# Designing a minibinder for a response regulatory domain

The target is a response regulatory domain-containing protein.

Target sequence: MTPPLDLPHEKKTILHICQREMLRPLRDQILKLSGFEVQSTCSADEALSMFWASQFDLVLIDVEGQTAVHDAERLCSEIKTAQHEQLVAYVCNWRVAIHTDCPDEILRTEFDPEAFVGGVRKTLEVH

Starting binder sequence: RRRRRRRRRRRKKKLLKILKMYREEQKEFLKEELKAGRITKKEFEEMLPKEDRYFKKVKKIIEAA

Modelled complex:
Amino acid sequence: MTPPLDLPHEKKTILHICQREMLRPLRDQILKLSGFEVQSTCSADEALSMFWASQFDLVLIDVEGQTAVHDAERLCSEIKTAQHEQLVAYVCNWRVAIHTDCPDEILRTEFDPEAFVGGVRKTLEVH
Amino acid sequence: RRRRRRRRRRRKKKLLKILKMYREEQKEFLKEELKAGRITKKEFEEMLPKEDRYFKKVKKIIEAA
């Protein structure tokens, strides 16, 4: 076994916002199994409190269904106003219309958990 | 070892139960989207097999954990 040549690699930490009560723990578990630290909530107000209380490599907002867009855009806007360099991504299966440039990425996952993880990983790597 | 195995099995069972509830929630969600006109009947019919694919893939991920 060769000794490590680099400093210990810290896990990336994700703040995950998902209003879908049954989807949230599923996506949380998928992300955790993929090597991420995850804190999650179903509430935009709680998400803002968590954002202020800690630092996150990515704020990930689930936008599932057109009715979820308004709350996601508001949350993204509040976070970017507070910290313009905070990495924010939306996650959606392909059916929603997003009309703003607020998030850094929009991950259209096609109902595929591998595409979900791959999109999150690529977002963190390219930014 | 037996204690760790039992905890893992209980967690898997809980997650599989949540996955089943999600599957039912999604079926009702898609029906509501169709009823409200936010998706077409063609889109509804295209999305059903994709939700089934999602269910199967996530089930495998949970069972492998």

Every structure and outcome described here is a computed prediction, and none rests on a binding measurement.

## The binder's second helix and target Pro113

Trial 1 makes the change Tyr54Val in the binder's second helix, where the tyrosine packs against target Leu23, Phe111 and Pro113. The mutant's predicted binding is greatly diminished, so the starting design remains the baseline, the best design so far. Val54 touches only target Asp112. A short, branched side chain probably cannot span the hydrophobic surface that the ring covers.

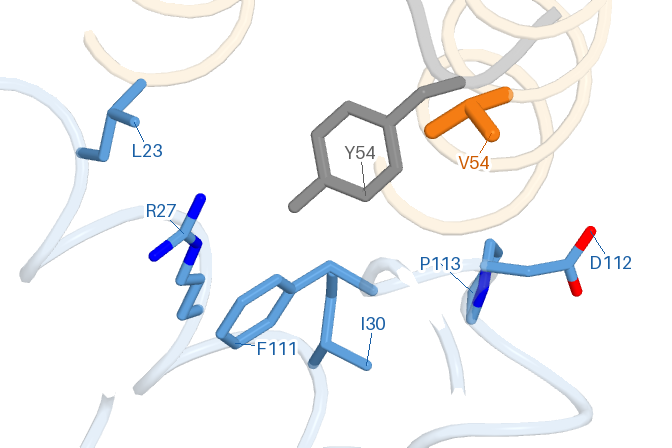
Tyr54Val near target Leu23, Phe111 and Pro113, with the old side chain in gray, the new one in orange and target residues in blue. Dashes in these pictures mark polar contacts in a single prediction; the description keeps to bonds found in a majority of the models.

Trial 2 combines Arg53Asn, Tyr54Ile and Ile61Asp. In the baseline, Arg53 hydrogen-bonds to the backbone of target Glu110, Tyr54 covers its hydrophobic patch, and Ile61 rests on target Pro113. The combination is likely a major setback. The binder adopts a different pose, and none of the new residues holds a steady contact. Lost nonpolar packing is a plausible cause, but the blame cannot be divided among the changes.

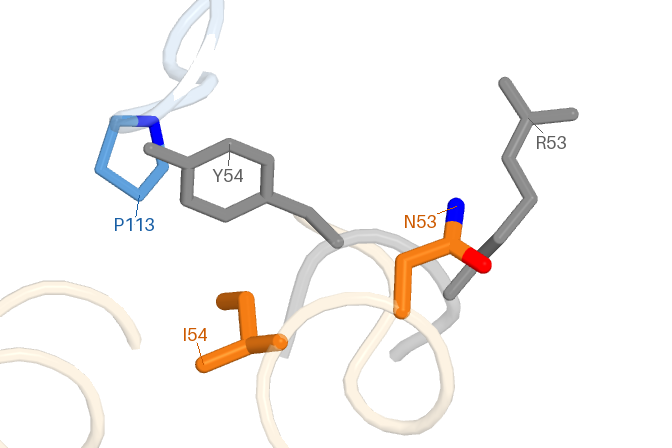
Tyr54Ile and Arg53Asn near target Pro113, with the old binder laid onto the new pose.

Trial 3 tests Ile61Gly, at the isoleucine that lies against target Pro113. Predicted binding by this variant trails the baseline by a wide margin, and the model cannot place the binder with confidence. Glycine offers no side chain for packing and tends to loosen helices; either effect could be responsible.

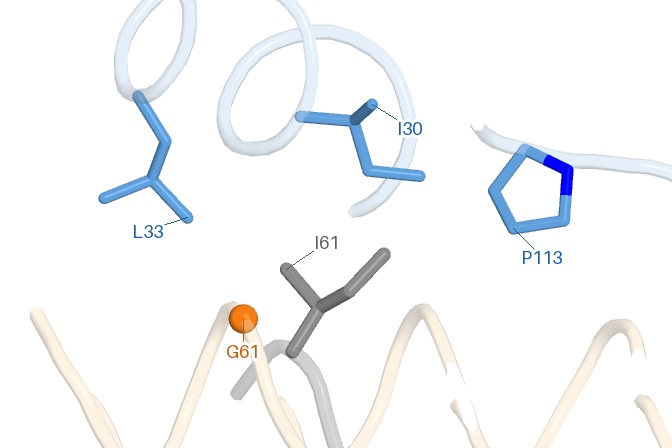
Ile61Gly beside target Ile30, Leu33 and Pro113.

## Around target Arg20 and Phe111

Trial 4 introduces Glu25Ser in the first helix, where the glutamate forms a salt bridge with target Arg20 and packs against target Met22. For this variant, predicted affinity rises, and it becomes the baseline. Ser25 still touches Met22, while binder Tyr22 gains a hydrogen bond to Arg20 and binder Ile39 reaches target Arg95. Binder Gln26 loses its hydrogen bond to Arg20, and binder Lys50 its salt bridge with target Glu110. The smaller residue may let the binder settle in a way that outweighs these polar losses.

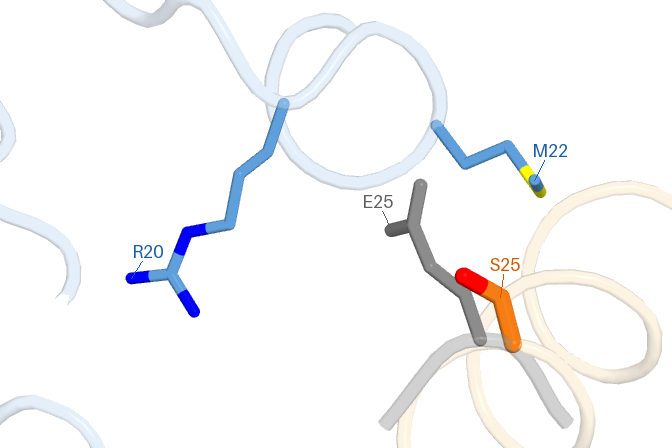
Glu25Ser beside target Arg20 and Met22.

Trial 5 makes the change Tyr54Phe, removing the hydroxyl from the ring that meets target Leu23, Phe111 and Pro113. The variant is predicted to perform worse than the baseline. Phe54 keeps Leu23 and Phe111 but loses Pro113, and new salt bridges from binder Lys50 and Lys57 do not appear to compensate. The hydroxyl may help seat the ring in this particular design.

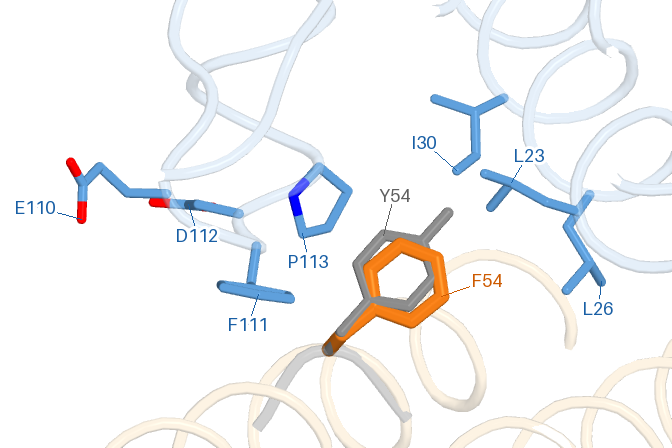
Tyr54Phe among target Leu23, Glu110, Phe111 and Pro113.

Trial 6 tests Phe29Tyr at a first-helix ring that now lies against target Glu64. The model estimates that the change leaves binding essentially unaltered, so it is not kept. Tyr29 makes the same contact, which suggests that the added hydroxyl neither clashes nor finds a useful partner.

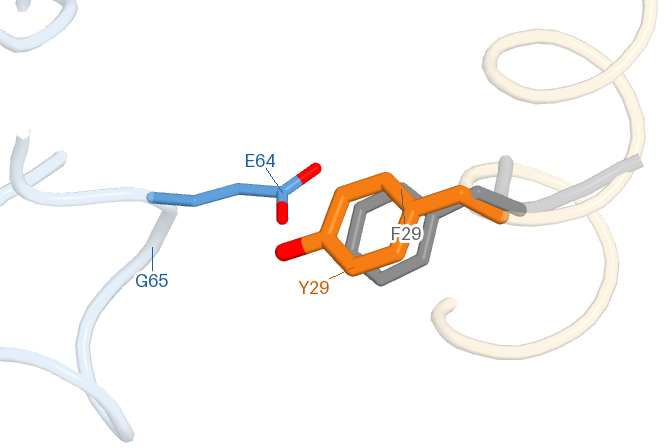
Phe29Tyr near target Glu64 and Gly65.

Trial 7 introduces Met21Ile, at a binder methionine that packs against target Met22. The mutant shows diminished binding in the prediction. Ile21 retains that contact, but binder Ser25 loses its own with Met22, and binder Tyr22 no longer hydrogen-bonds to target Arg20. Isoleucine branches close to the backbone and may fit here less easily than flexible methionine.

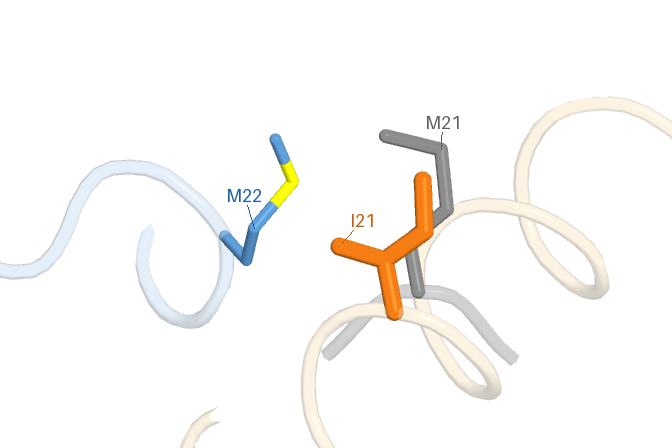
Met21Ile against target Met22.

Trial 8 tests Glu51Gln in the second helix. The glutamate packs against target Phe111 and lies near the like charge of target Glu110. The change is likely a setback. Gln51 keeps the packing and removes the apparent repulsion, so its own contacts do not explain the result. Farther away, binder Ile39 and Glu43 lose their packing against target Arg95.

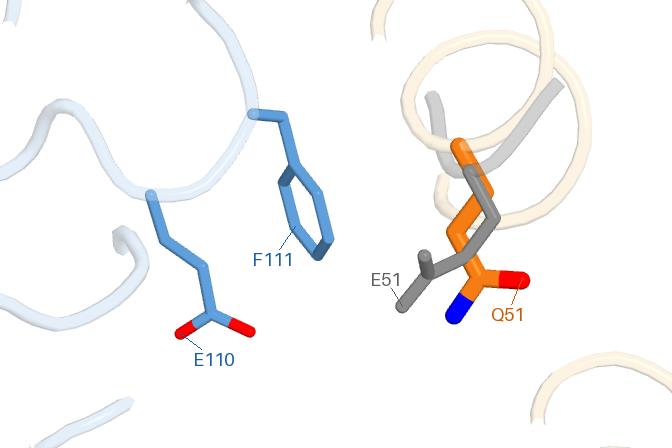
Glu51Gln beside target Glu110 and Phe111.

Trial 9 combines Arg9Glu, Tyr54Trp and Ile61Met. Arg9 has no steady partner, Tyr54 meets target Leu23, Phe111 and Pro113, and Ile61 also touches Pro113. Predicted binding resembles that of the baseline, which stays in place. Trp54 extends the packing to target Leu26 and Ile30 and hydrogen-bonds to the backbone of target Glu110. Met61 also reaches Ile30, while Glu9 stays free. The patch seems to have room for larger residues, though contacts lost by binder Tyr22, Ser25 and Ile39 may offset any gain.

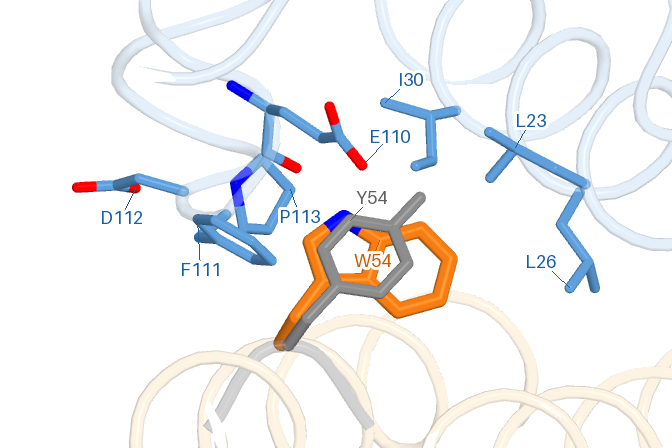
Tyr54Trp among target Leu23, Leu26, Ile30, Glu110, Phe111 and Pro113.

## The first helix and the target's Trp94–Arg95 loop

Trial 10 brings together Gln26Glu, Glu28Lys and Glu51Gln. Gln26 only grazes target Arg20 and Glu64, Glu28 has no steady contact, and Glu51 sits against target Phe111, near Glu110. For this variant, computed affinity falls sharply. Glu26 forms a salt bridge with Arg20, Lys28 finds no partner, and Gln51 stays on Phe111. Glu51Gln is unfavorable alone and may account for part of the drop, but the shares of the other changes are unknown.

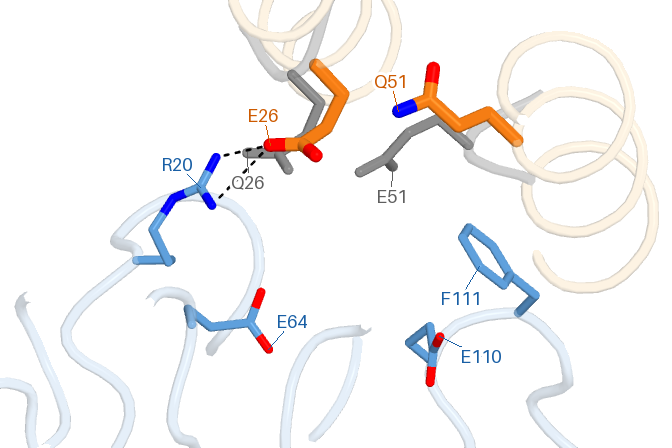
Gln26Glu and Glu51Gln with target Arg20, Glu64, Glu110 and Phe111.

Trial 11 tests Gln26Ala, shortening the side chain that brushes target Arg20 and Glu64. The variant is expected to perform worse than the baseline. Ala26 remains only loosely in touch with Arg20, and binder Tyr22 loses its hydrogen bond to that arginine. A longer, polar residue may suit this charged neighborhood even when its direct contacts are light.

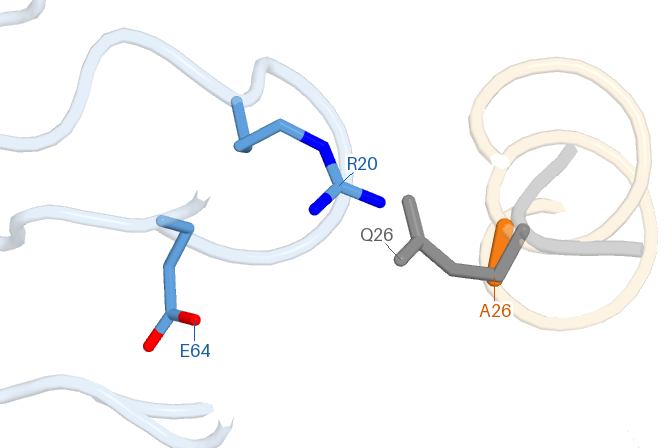
Gln26Ala near target Arg20 and Glu64.

Trial 12 combines Leu19Val, Phe29Gln and Glu43Asp. Leu19 packs against target Leu26 and Phe29 against target Glu64, while Glu43 both packs and forms a salt bridge with target Arg95. The model estimates that these changes greatly diminish binding. Val19 still meets Leu26, Gln29 scarcely reaches Glu64, and Asp43 keeps only the salt bridge. Binder Ile18 and Tyr22 also lose contact with target Pro25 and Leu26, respectively. Thinner packing overall is a plausible cause, with no single change isolated.

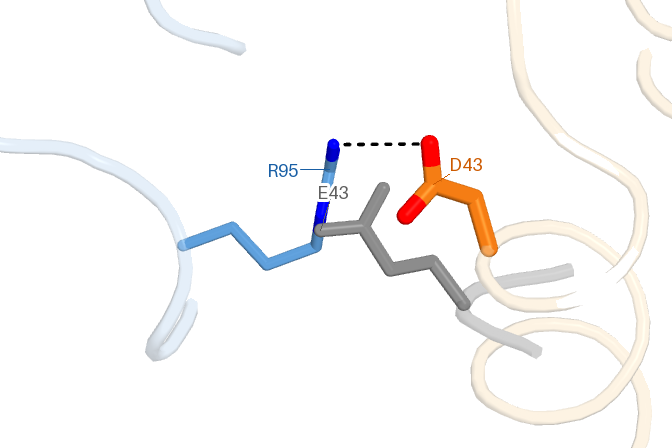
Glu43Asp beside target Arg95.

Trial 13 introduces Met21Val at the binder methionine facing target Met22. The mutant's modelled binding is diminished. Val21 keeps the contact, but binder Tyr22, Ser25 and Ile39 lose interactions, as they do with Ile21. Together, these results suggest that branching next to the backbone suits this position poorly.

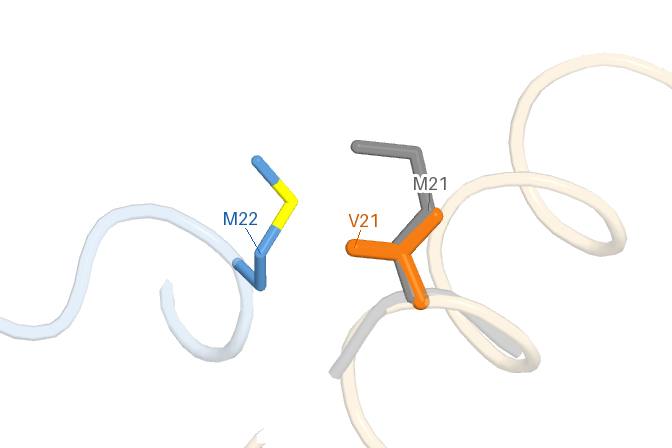
Met21Val against target Met22.

Trial 14 combines Gln26Glu, Phe29Ile and Met47Leu. Gln26 lightly touches target Arg20 and Glu64, Phe29 lies on Glu64, and Met47 packs against target Trp94 and Arg95. The combination is likely an improvement, and all its changes enter the baseline. Glu26 forms a salt bridge with Arg20, Ile29 packs against Arg95, and Leu47 bridges Trp94 and target Phe111. Binder Ser25 now hydrogen-bonds to Arg20, and binder Leu30 reaches Trp94. Polar partners for the arginine and aliphatic packing against the aromatic rings may both help. No change earns the credit alone, and Gln26Glu also appears in the unfavorable trial 10.

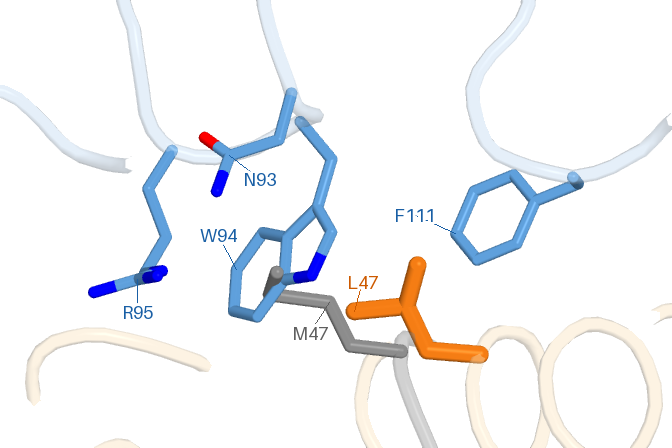
Met47Leu among target Trp94, Arg95 and Phe111.

## The hydrophobic surface from target Leu26 to Pro113

Trial 15 applies Tyr54Phe to the new baseline, in which the tyrosine packs against target Glu110, Phe111 and Pro113. Predicted binding by the variant resembles that of the baseline, and tyrosine is retained. Phe54 touches only Phe111, which appears sufficient here. The contrast with trial 5 suggests that the hydroxyl's value depends on the rest of the interface.

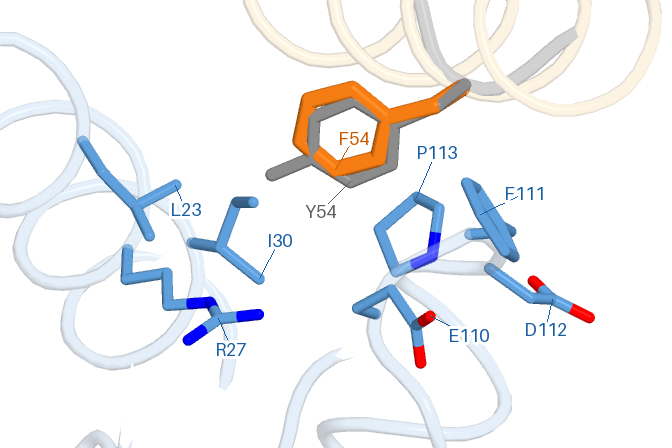
Tyr54Phe near target Glu110, Phe111 and Pro113.

Trial 16 makes the change Leu19Glu, where the binder's leucine meets target Leu26. For this variant, predicted affinity falls steeply. Glu19 still touches Leu26, and binder Glu33 loses contact with target Arg95. Placing a carboxylate against a hydrocarbon side chain probably costs it water without supplying a polar partner in return.

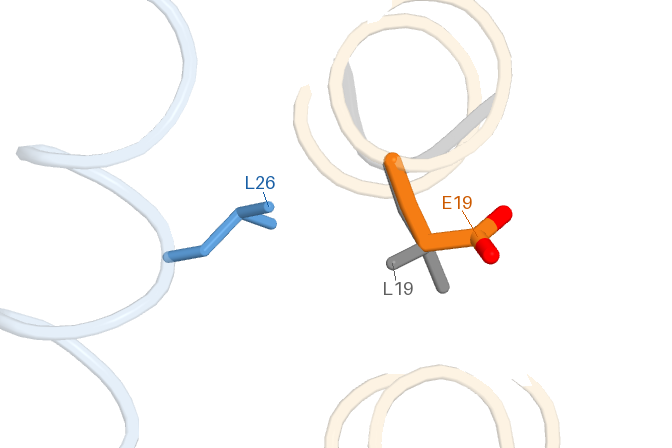
Leu19Glu against target Leu26.

Trial 17 tests Ile61Met alone, at the contact with target Pro113. The variant is predicted to perform on par with the baseline and is not adopted. Met61 keeps Pro113 and adds target Ile30, while binder Tyr22 loses target Met22. Either hydrophobic side chain seems able to serve.

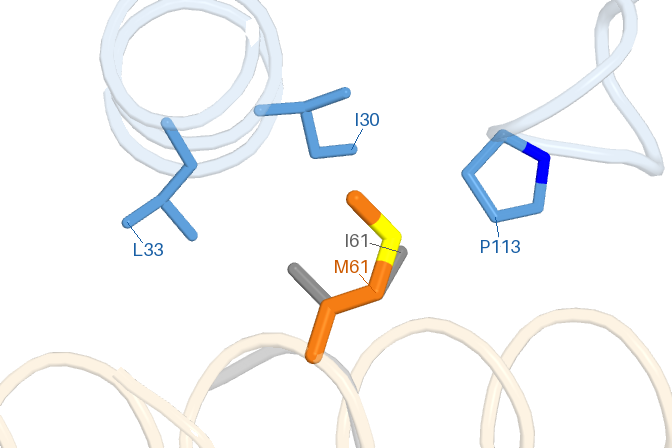
Ile61Met beside target Ile30, Leu33 and Pro113.

Trial 18 applies Ile61Gly to the current baseline, where the isoleucine still rests on target Pro113. The model estimates that the change severely diminishes binding. As in trial 3, no reliable placement emerges, so the gains made elsewhere apparently cannot make up for lost packing or a less stable helix.

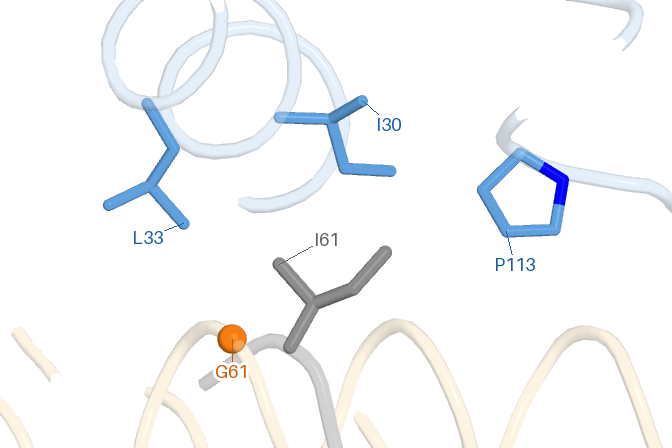
Ile61Gly near target Ile30, Leu33 and Pro113.

Trial 19 combines Arg9Glu, Glu32Asp and Tyr54Phe. Arg9 and Glu32 have no steady partners, while Tyr54 meets target Glu110, Phe111 and Pro113. The mutant's predicted binding is preserved, and the baseline stands. Glu9 and Asp32 stay free, and Phe54 touches only Phe111. The match with trial 15 suggests that the changes away from the interface matter little.

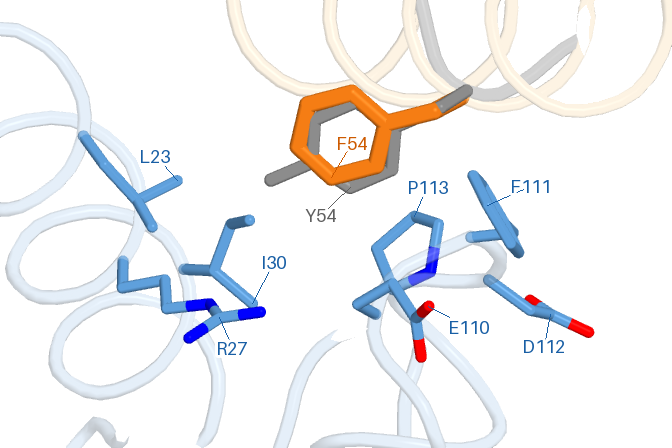
Tyr54Phe with target Glu110, Phe111 and Pro113.

## What the target wants from a binder

The best design is that of trial 14, carrying Glu25Ser, Gln26Glu, Phe29Ile and Met47Leu. It is predicted to bind far better than the starting design, and its interface is modelled with confidence.

Final binder sequence: RRRRRRRRRRRKKKLLKILKMYRESEKEILKEELKAGRITKKEFEELLPKEDRYFKKVKKIIEAA

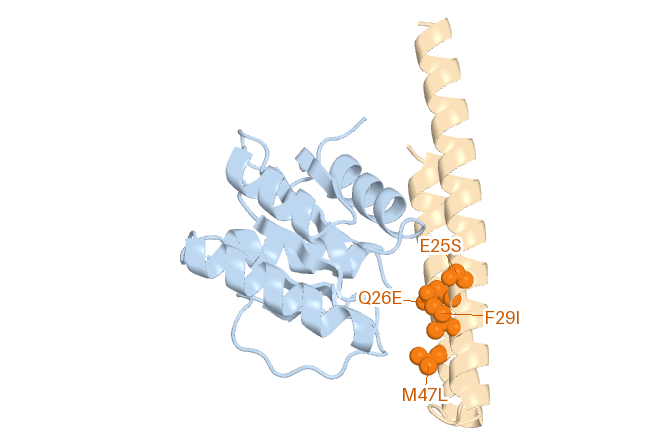
The final complex, with the target in pale blue, the binder in pale orange and side chains that differ from the start as orange spheres.

The predictions favor a hydrophobic face on both binder helices. On the first, Leu19 meets target Leu26 and unbranched Met21 meets target Met22, supported by binder Leu15, Ile18 and Tyr22, which no trial varies. On the second, position 54 favors an aromatic ring against target Phe111, with tyrosine the safest choice. Position 61 favors a substantial nonpolar residue, isoleucine or methionine, against target Pro113.

Around target Arg20, the predictions favor a small serine at binder position 25 and, in the best combination, glutamate at 26. That combination also places binder Ile29 against target Arg95 and binder Leu47 against target Trp94 and Phe111.

The predictions disfavor glycine at binder position 61, valine at 54, glutamate at 19, isoleucine or valine at 21, alanine at 26 and glutamine at 51. They also caution against judging a design by added contacts or salt bridges, since the fit of the whole interface appears to matter more.